A binder at this site had to cover a mostly helical surface of methionine, leucine and isoleucine side chains while accommodating the polar and charged groups around them. The target was a DUF937 domain-containing protein from Aeromicrobium, possibly a single domain of it.

Target sequence: MALADDILADIDSNTLNDIAQQVGVEPDKLQGIIRDSLPALLGGMEKNVQSGEGAASLANALGQHADANPLGDMGSLINGVLGSGILEKVLGGAAPDVSEAIGNKAGASGVDVEKVLKIVAPIVMAYLAKRLTSGGKADPDVVQKEVQNASTEAKAQSPDLGSILGSILGSR

Starting 64-residue minibinder: MTAEEEMKELTEKYSKKSSRIKPYYIMAQFFYGKLALGGNEKKAEKEMKEFVEELKEFIKKLLQ

Structure prediction before any mutation:
């Protein structure tokens, strides 16, 4: 089972529909944008956990929420962006170029893909992190390895985007 | 109060109103901790303040 399918199945359908409505895209197209974002988001996360400090911090953050469902109960529908700073830290300023590449592949001209990514990045990363450490212990070396493995898998599942996004992220 | 304490308080108070808040908090904690563990506590506090301000703007919209 592809990691993307697992993430999309775990996102609450009300949350997905609310985001799709907020950004003005069909839910199926939003799911495609999320799926295509994983190589970039995981690649950025892999860079962030290469250091011992990054790996330890991710393990600590996830360990503090081991009993929590990061997706919680759905709250009120709102029109707002919550994730601009998170996306910037994950992609290191490559967000416009990544957004363009995803939009071109998804046939999503006229969609503000960067706004979509700003909204979904914290959600997707929290789901990914939960899945990567579920059932394991919060050992930084294990977390680092699992993020690396997930990044490799995501790139293999999207070889055309993985090559393009690797070039964009590598030049930063 | 520190920016980390403020982020925790806002999350505890408002996470039931929006499922988008808890994931944001987890990721903010990650980036804060990376800097703090690296000995960059002043930068960690500054960046967490930026996360707090974004969350506050989101909460304002949530409460309208």
């Amino acid at each position: 089972m592809a990691l993307a399918d697992d993430i999309l199945a775990d996102i609450d359908s009300n949350t997905l529909n609310d985001i799709a409505q907020q950004v003005g895209v069909e839910p199926d197209k939003l799911q495609g944008i999320i799926r295509d974002s994983l190589p970039a988001l995981l690649g950025g996360m892999e860079k962030n956990v290469q250091s011992g400090e990054g790996a330890a911090s991710l393990a600590n953050a996830l360990g503090q929420h081991a009993d929590a469902n990061p997706l919680g109960d759905m709250g009120s529908l709102i029109n707002g962006v919550l994730g601009s700073g998170i996306l910037e830290k994950v992609l290191g300023g490559a967000a416009p170029d990544v957004s363009e590449a995803i939009g071109n592949k998804a046939g999503a001209s006229g969609v503000d893909v960067e706004k979509v990514l700003k909204i979904v990045a914290p959600i997707v990363m929290a789901y990914l992190a939960k899945r990567l450490t579920s059932g394991g212990k919060a050992d930084p070396d294990v977390v680092q390895k699992e993020v690396q493995n997930a990044s490799t898998e995501a790139k293999a599942q999207s070889p055309d985007l993985g090559s393009i996004l690797g070039s964009i992220l590598g030049s930063r | 109060m520190t920016a980390e304490e403020e982020m925790k308080e806002l999350t505890e108070k408002y996470s039931k109103k929006s499922s988008r808040i808890k994931p944001y908090y987890i990721m903010a904690q990650f980036f804060y901790g990376k800097l703090a563990l690296g000995g960059n506590e002043k930068k960690a506090e500054k960046e967490m303040k930026e996360f707090v301000e974004e969350l506050k703007e989101f909460i304002k919209k949530l409460l309208q």

All structures were predicted, and every judgement of binding was computed from those models rather than measured.

The starting binder made most of its contacts through helix 2, where Met27 and Phe30 met target Met45, and Tyr24 met target Leu82 and Ile86. Helix 3 lay along the target from Gly80 to Lys89. Each candidate was made from the best design so far, called the reference, and compared with it.

The candidate R20N+Q29Y was expected to be a much weaker binder. In the reference, binder Arg20 hydrogen-bonded to the backbone of target Gly80 and touched Leu82, while binder Gln29 hydrogen-bonded to target Gln64 and His65. The candidate could not be placed reliably, so neither swap could be singled out.

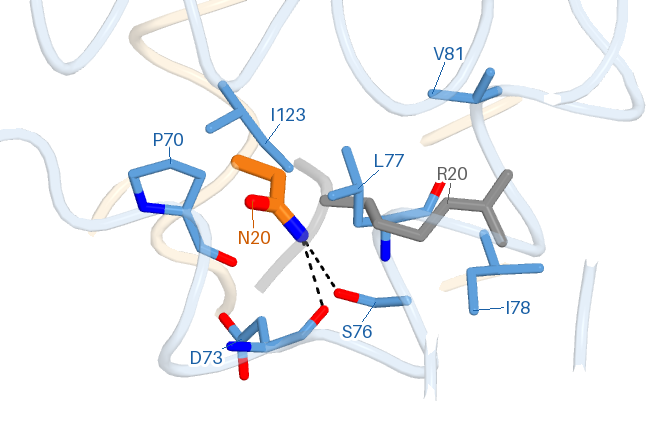
R20N, with the old side chain in gray, the new one in orange, and target residues including Asp73, Leu77 and Val81 in blue. The close-ups each come from a single predicted structure, whose polar contacts are dashed; the discussion ignores those that don't recur across predictions.

S19A+L55K also gave a far weaker predicted binder. The binder's loop residue Ser19 had touched target Asp73, and Leu55 in helix 3 had rested against target Leu82. No dependable complex emerged, perhaps because lysine brought a charge to a nonpolar contact.

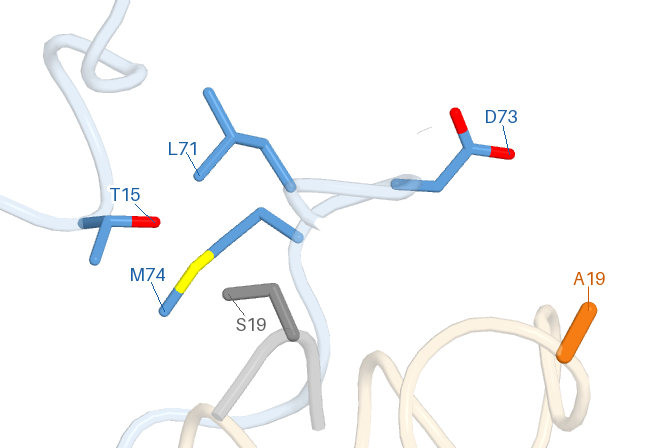
S19A overlaid on the reference pose, near target Leu71, Asp73 and Met74.

With F30L+G33K, much weaker binding was expected. Binder Phe30 had sat among target Met45, Asn48, Val49, Gly54, Ser57 and Leu58, while binder Gly33 grazed Ser57. Leucine may have underfilled this pocket, or lysine crowded its edge, but the modelled position was too uncertain to tell.

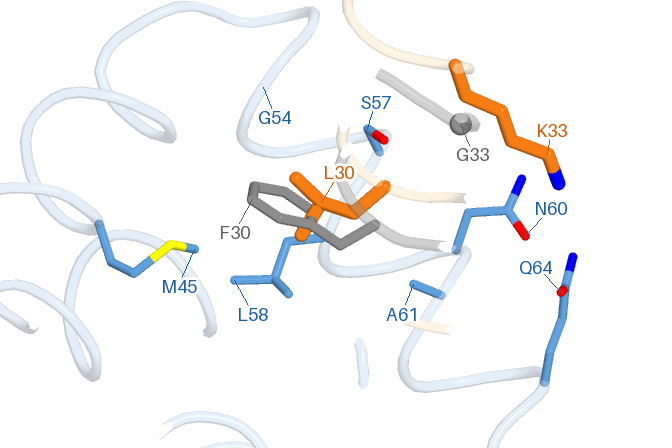
F30L+G33K beside target Met45, Ser57, Leu58 and Asn60.

P23I+G33L was likewise expected to be a far weaker binder. Pro23, early in binder helix 2, had contacted target Pro70 and Ala126, and binder Gly33 lay close to target Ser57. Both swaps added bulk near the target, a possible reason why no reliable fit was found.

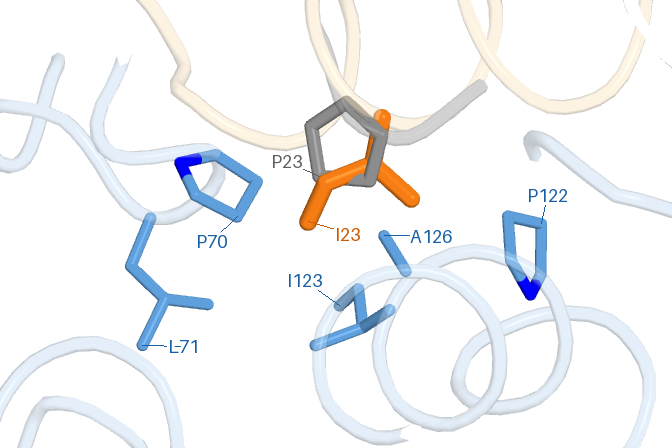
P23I superimposed on the reference pose, with target Pro70, Pro122 and Ala126.

For S19N+F30M, the prediction was a much weaker binder. The swaps altered the loop contact with target Asp73 and the pocket contact around target Met45, leaving the placement uncertain. Methionine is hydrophobic but flexible, and may have been a poor substitute for a flat ring.

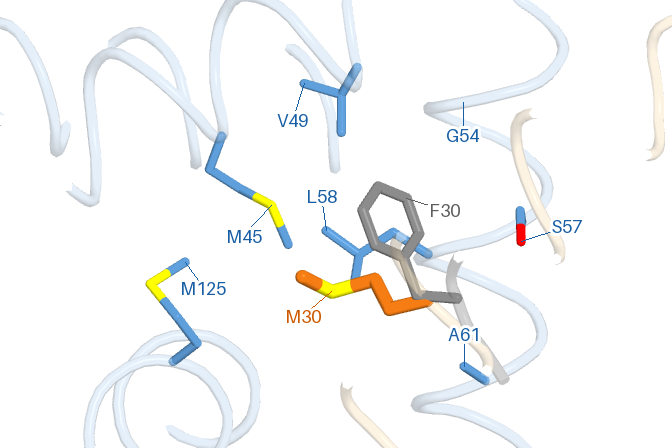
F30M laid over the reference pose, among target Met45, Val49 and Leu58.

F30L+F58L was expected to bind far more weakly. It removed aromatic rings from both contacting helices, including binder Phe58, which had covered target Gly80 and Leu82. Reduced nonpolar coverage was a plausible cause, although no trustworthy complex was available to show it.

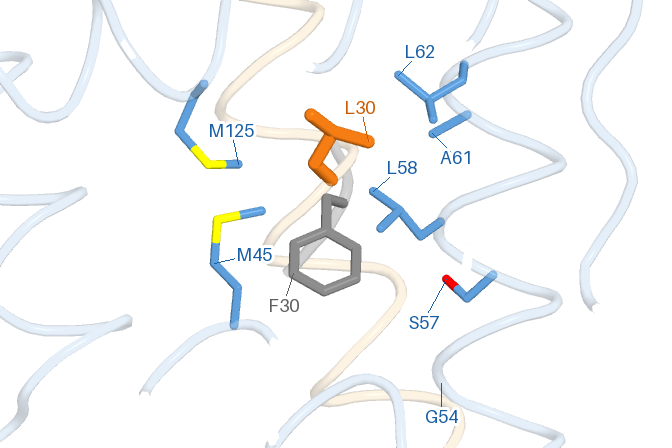
F30L with target Met45, Ser57, Leu58 and Met125.

K22Y+F58P produced another much weaker predicted binder. Binder Lys22 had only brushed target His65 and Ala68, whereas binder Phe58 lay against target Leu82. The new contacts were unresolved, but proline lacks a backbone amide hydrogen and could have disrupted helix 3.

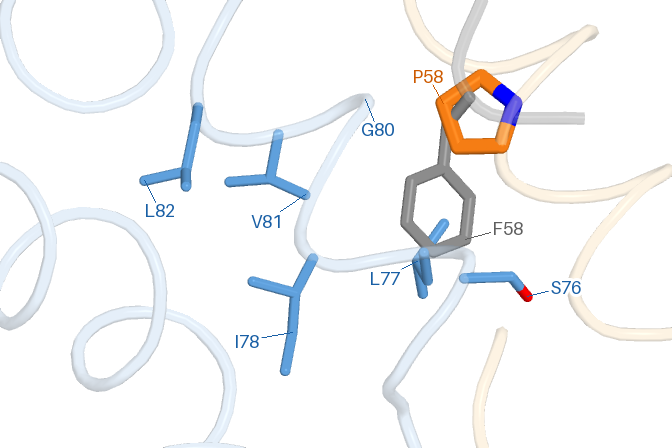
F58P near target Leu77, Gly80 and Leu82.

Y24R+I26L was expected to be a much weaker binder as well. Binder Tyr24 had lain on target Leu82 and Ile86, and binder Ile26 on target His65. The candidate had no well-defined position. Placing charged arginine against two hydrophobic side chains seemed a likelier cause than exchanging isoleucine for its isomer.

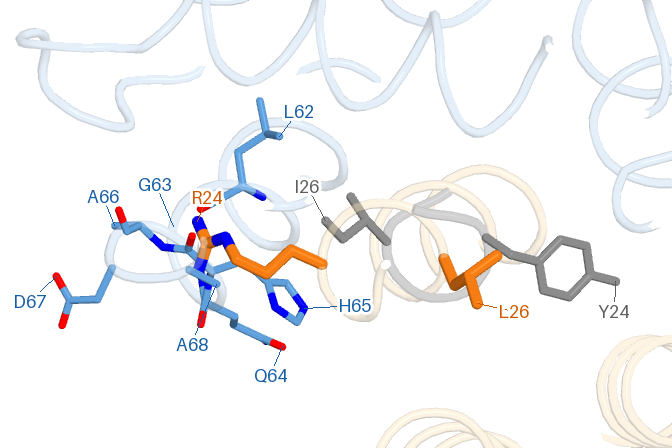
Y24R+I26L overlaid on the reference pose, alongside target Leu62, His65 and Ala68.

For K22R+F30R, a far weaker binder was predicted. The first swap preserved a peripheral positive charge, while the second introduced one where the phenyl ring had met target Met45, Val49 and Leu58. The cost of burying that charge may explain the lack of a credible complex.

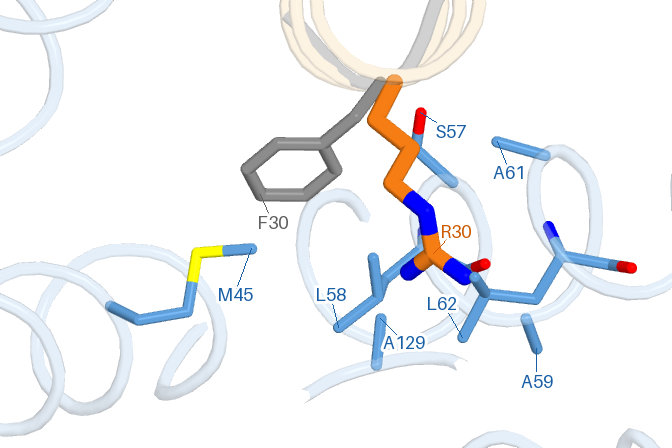
F30R superimposed on the reference pose, near target Met45, Leu58 and Leu62.

I26L+L37R was expected to be a stronger binder and replaced the starting design as the reference. Binder Leu26 kept the contact with target His65 and also reached Ala61 and Leu62, suggesting that its branching fitted better. Binder Arg37 touched target Glu53, Ala56 and Ser57, as leucine had. Its charge may have complemented Glu53, although no salt bridge appeared. Elsewhere, binder Ser19 gained contact with target Gly72, while binder Arg20 lost its hydrogen bond to target Gly80 and binder Phe51 left target Ile86. The two swaps' contributions could not be separated.

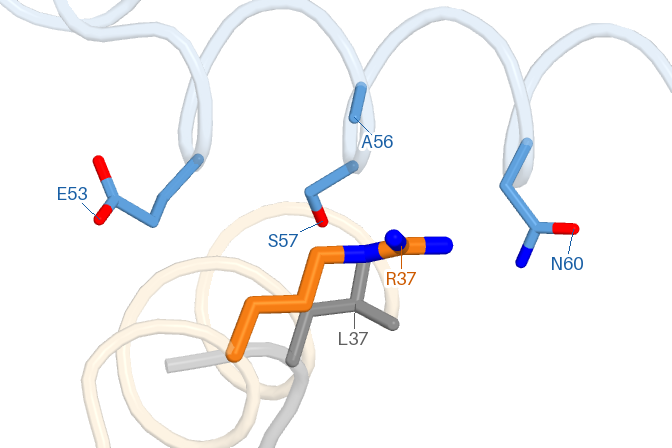
L37R facing target Glu53, Ala56, Ser57 and Asn60.

Against this reference, F30R+F31G was expected to be a much weaker binder. Besides putting a charge in the pocket at target Met45, it removed binder Phe31 from target Lys89 and Val90. No reliable arrangement resulted, and glycine may also have loosened helix 2.

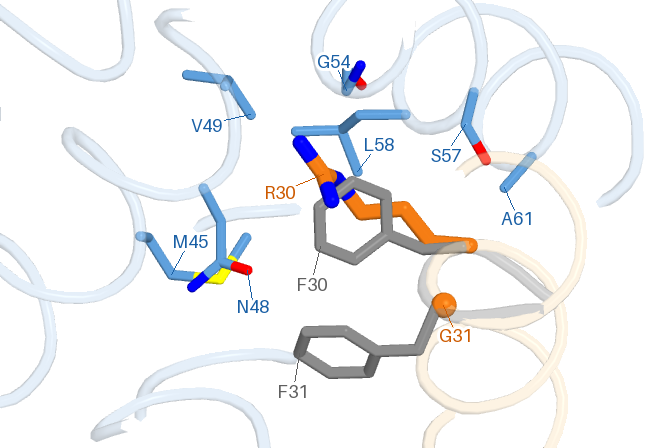
F30R+F31G laid over the reference pose, with target Met45, Asn48 and Val49.

K17N+F30R also yielded a far weaker predicted binder. Its placement was uncertain, but Lys17 in binder helix 1 had made no consistent target contact, so suspicion again fell on arginine replacing the ring of binder Phe30.

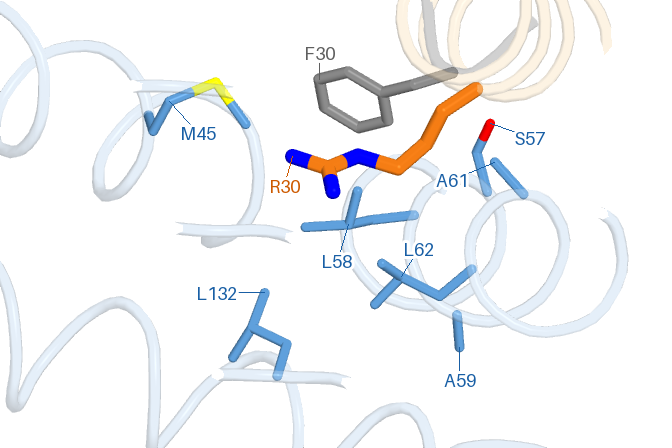
F30R overlaid on the reference pose, beside target Met45, Ser57 and Leu58.

Q29D+K61E gave a stronger expected binder, and both swaps were carried forward. Binder Asp29 still touched and hydrogen-bonded to target His65 but gave up glutamine's bond to target Gln64. Binder Glu61 just reached target Asn79, where lysine had made no lasting contact. A carboxylate may suit the histidine, but the contacts did not clearly explain the gain.

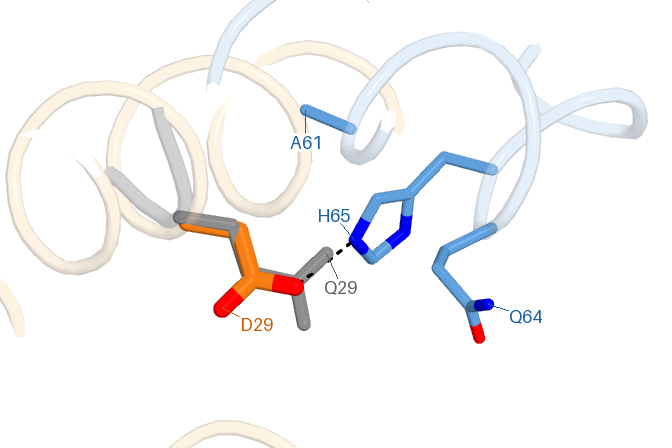
Q29D next to target Ala61, Gln64 and His65.

R20F+E47D was expected to be a much weaker binder. Binder Phe20 retained arginine's contact with target Leu77 and added Gly80 and Val81. Binder Asp47 kept the salt bridge to target Lys89, which binder Phe51 now also touched, but the backbone of binder Phe30 lost its hydrogen bond to target Ser57. The shorter acid may have shifted the interface, though these modest changes hardly accounted for so large a decline.

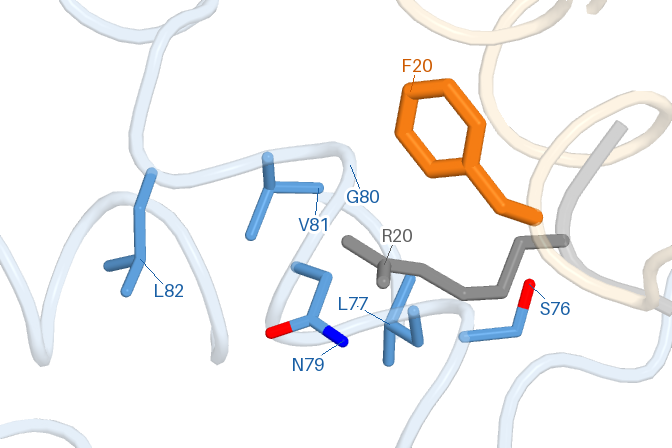
R20F with target Leu77, Gly80 and Val81.

With S19H+E47L, the expectation was again a far weaker binder. Binder Ser19 had hydrogen-bonded to the backbone of target Gly72, and binder Glu47 had paired with target Lys89. The complex was poorly defined. Histidine may have crowded the loop, and leucine could not offer lysine a countercharge.

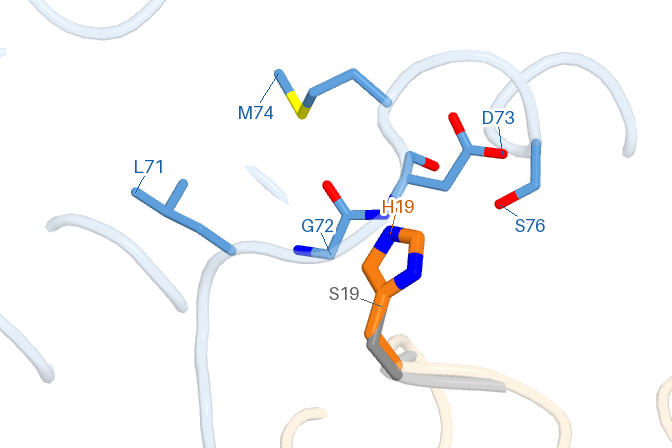
S19H superimposed on the reference pose, near target Leu71, Gly72 and Asp73.

R20F+A36K was expected to be a stronger binder and became the reference. Where arginine had touched only target Leu77, binder Phe20 now nestled among target Pro70, Met74, Leu77, Ile123 and Ala126. Binder Ser19 gained target Pro70 and binder Phe58 gained target Ser76, while binder Glu47 lost its salt bridge. Binder position 36 made no persistent contact before or after, so burial of the ring was the likelier explanation. However, R20F had sat differently and fared poorly alongside E47D, so any benefit appeared to depend on context.

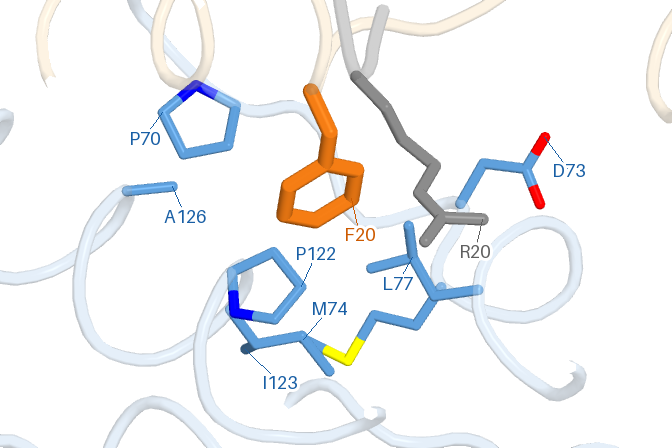
R20F among target Pro70, Met74, Leu77, Ile123 and Ala126.

The best design overall carried R20F+I26L+Q29D+A36K+L37R+K61E. Its interface was modelled with confidence, and it was expected to be a much stronger binder than the starting design.

Final sequence: MTAEEEMKELTEKYSKKSSFIKPYYLMADFFYGKLKRGGNEKKAEKEMKEFVEELKEFIKELLQ

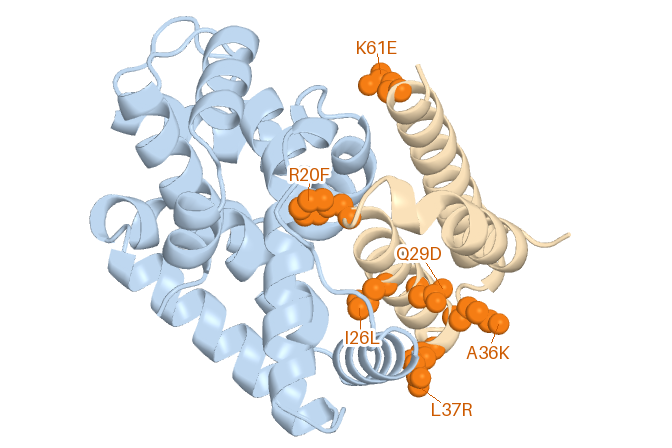
The final complex, with the target in pale blue, the binder in pale orange and side chains that differ from the start as orange spheres.

The predictions favored a binder with a hydrophobic face on helix 2: Phe30 in the pocket around target Met45 and Leu58, Tyr24 over target Leu82 and Ile86, Leu26 against target Ala61 and Leu62, and Phe20 where it could reach target Met74 and Ile123. Binder Met27, Phe31 and, on helix 3, Phe58 extended this coverage. At the rim, the favored binder had a small polar Ser19, Asp29 at target His65, Arg37 near target Glu53, Glu47 and Glu50 near target Lys89, and Glu54 bonded to the backbone of target Ser84 and Gly85. Because swaps came in pairs, preferences at single positions remained inferences. With that limit, the predictions argued against replacing binder Phe30, Phe58 or Glu47, adding bulk at positions 23 and 33, placing positive charges against target Leu82 from positions 24 or 55, and introducing proline or glycine into the contacting helices.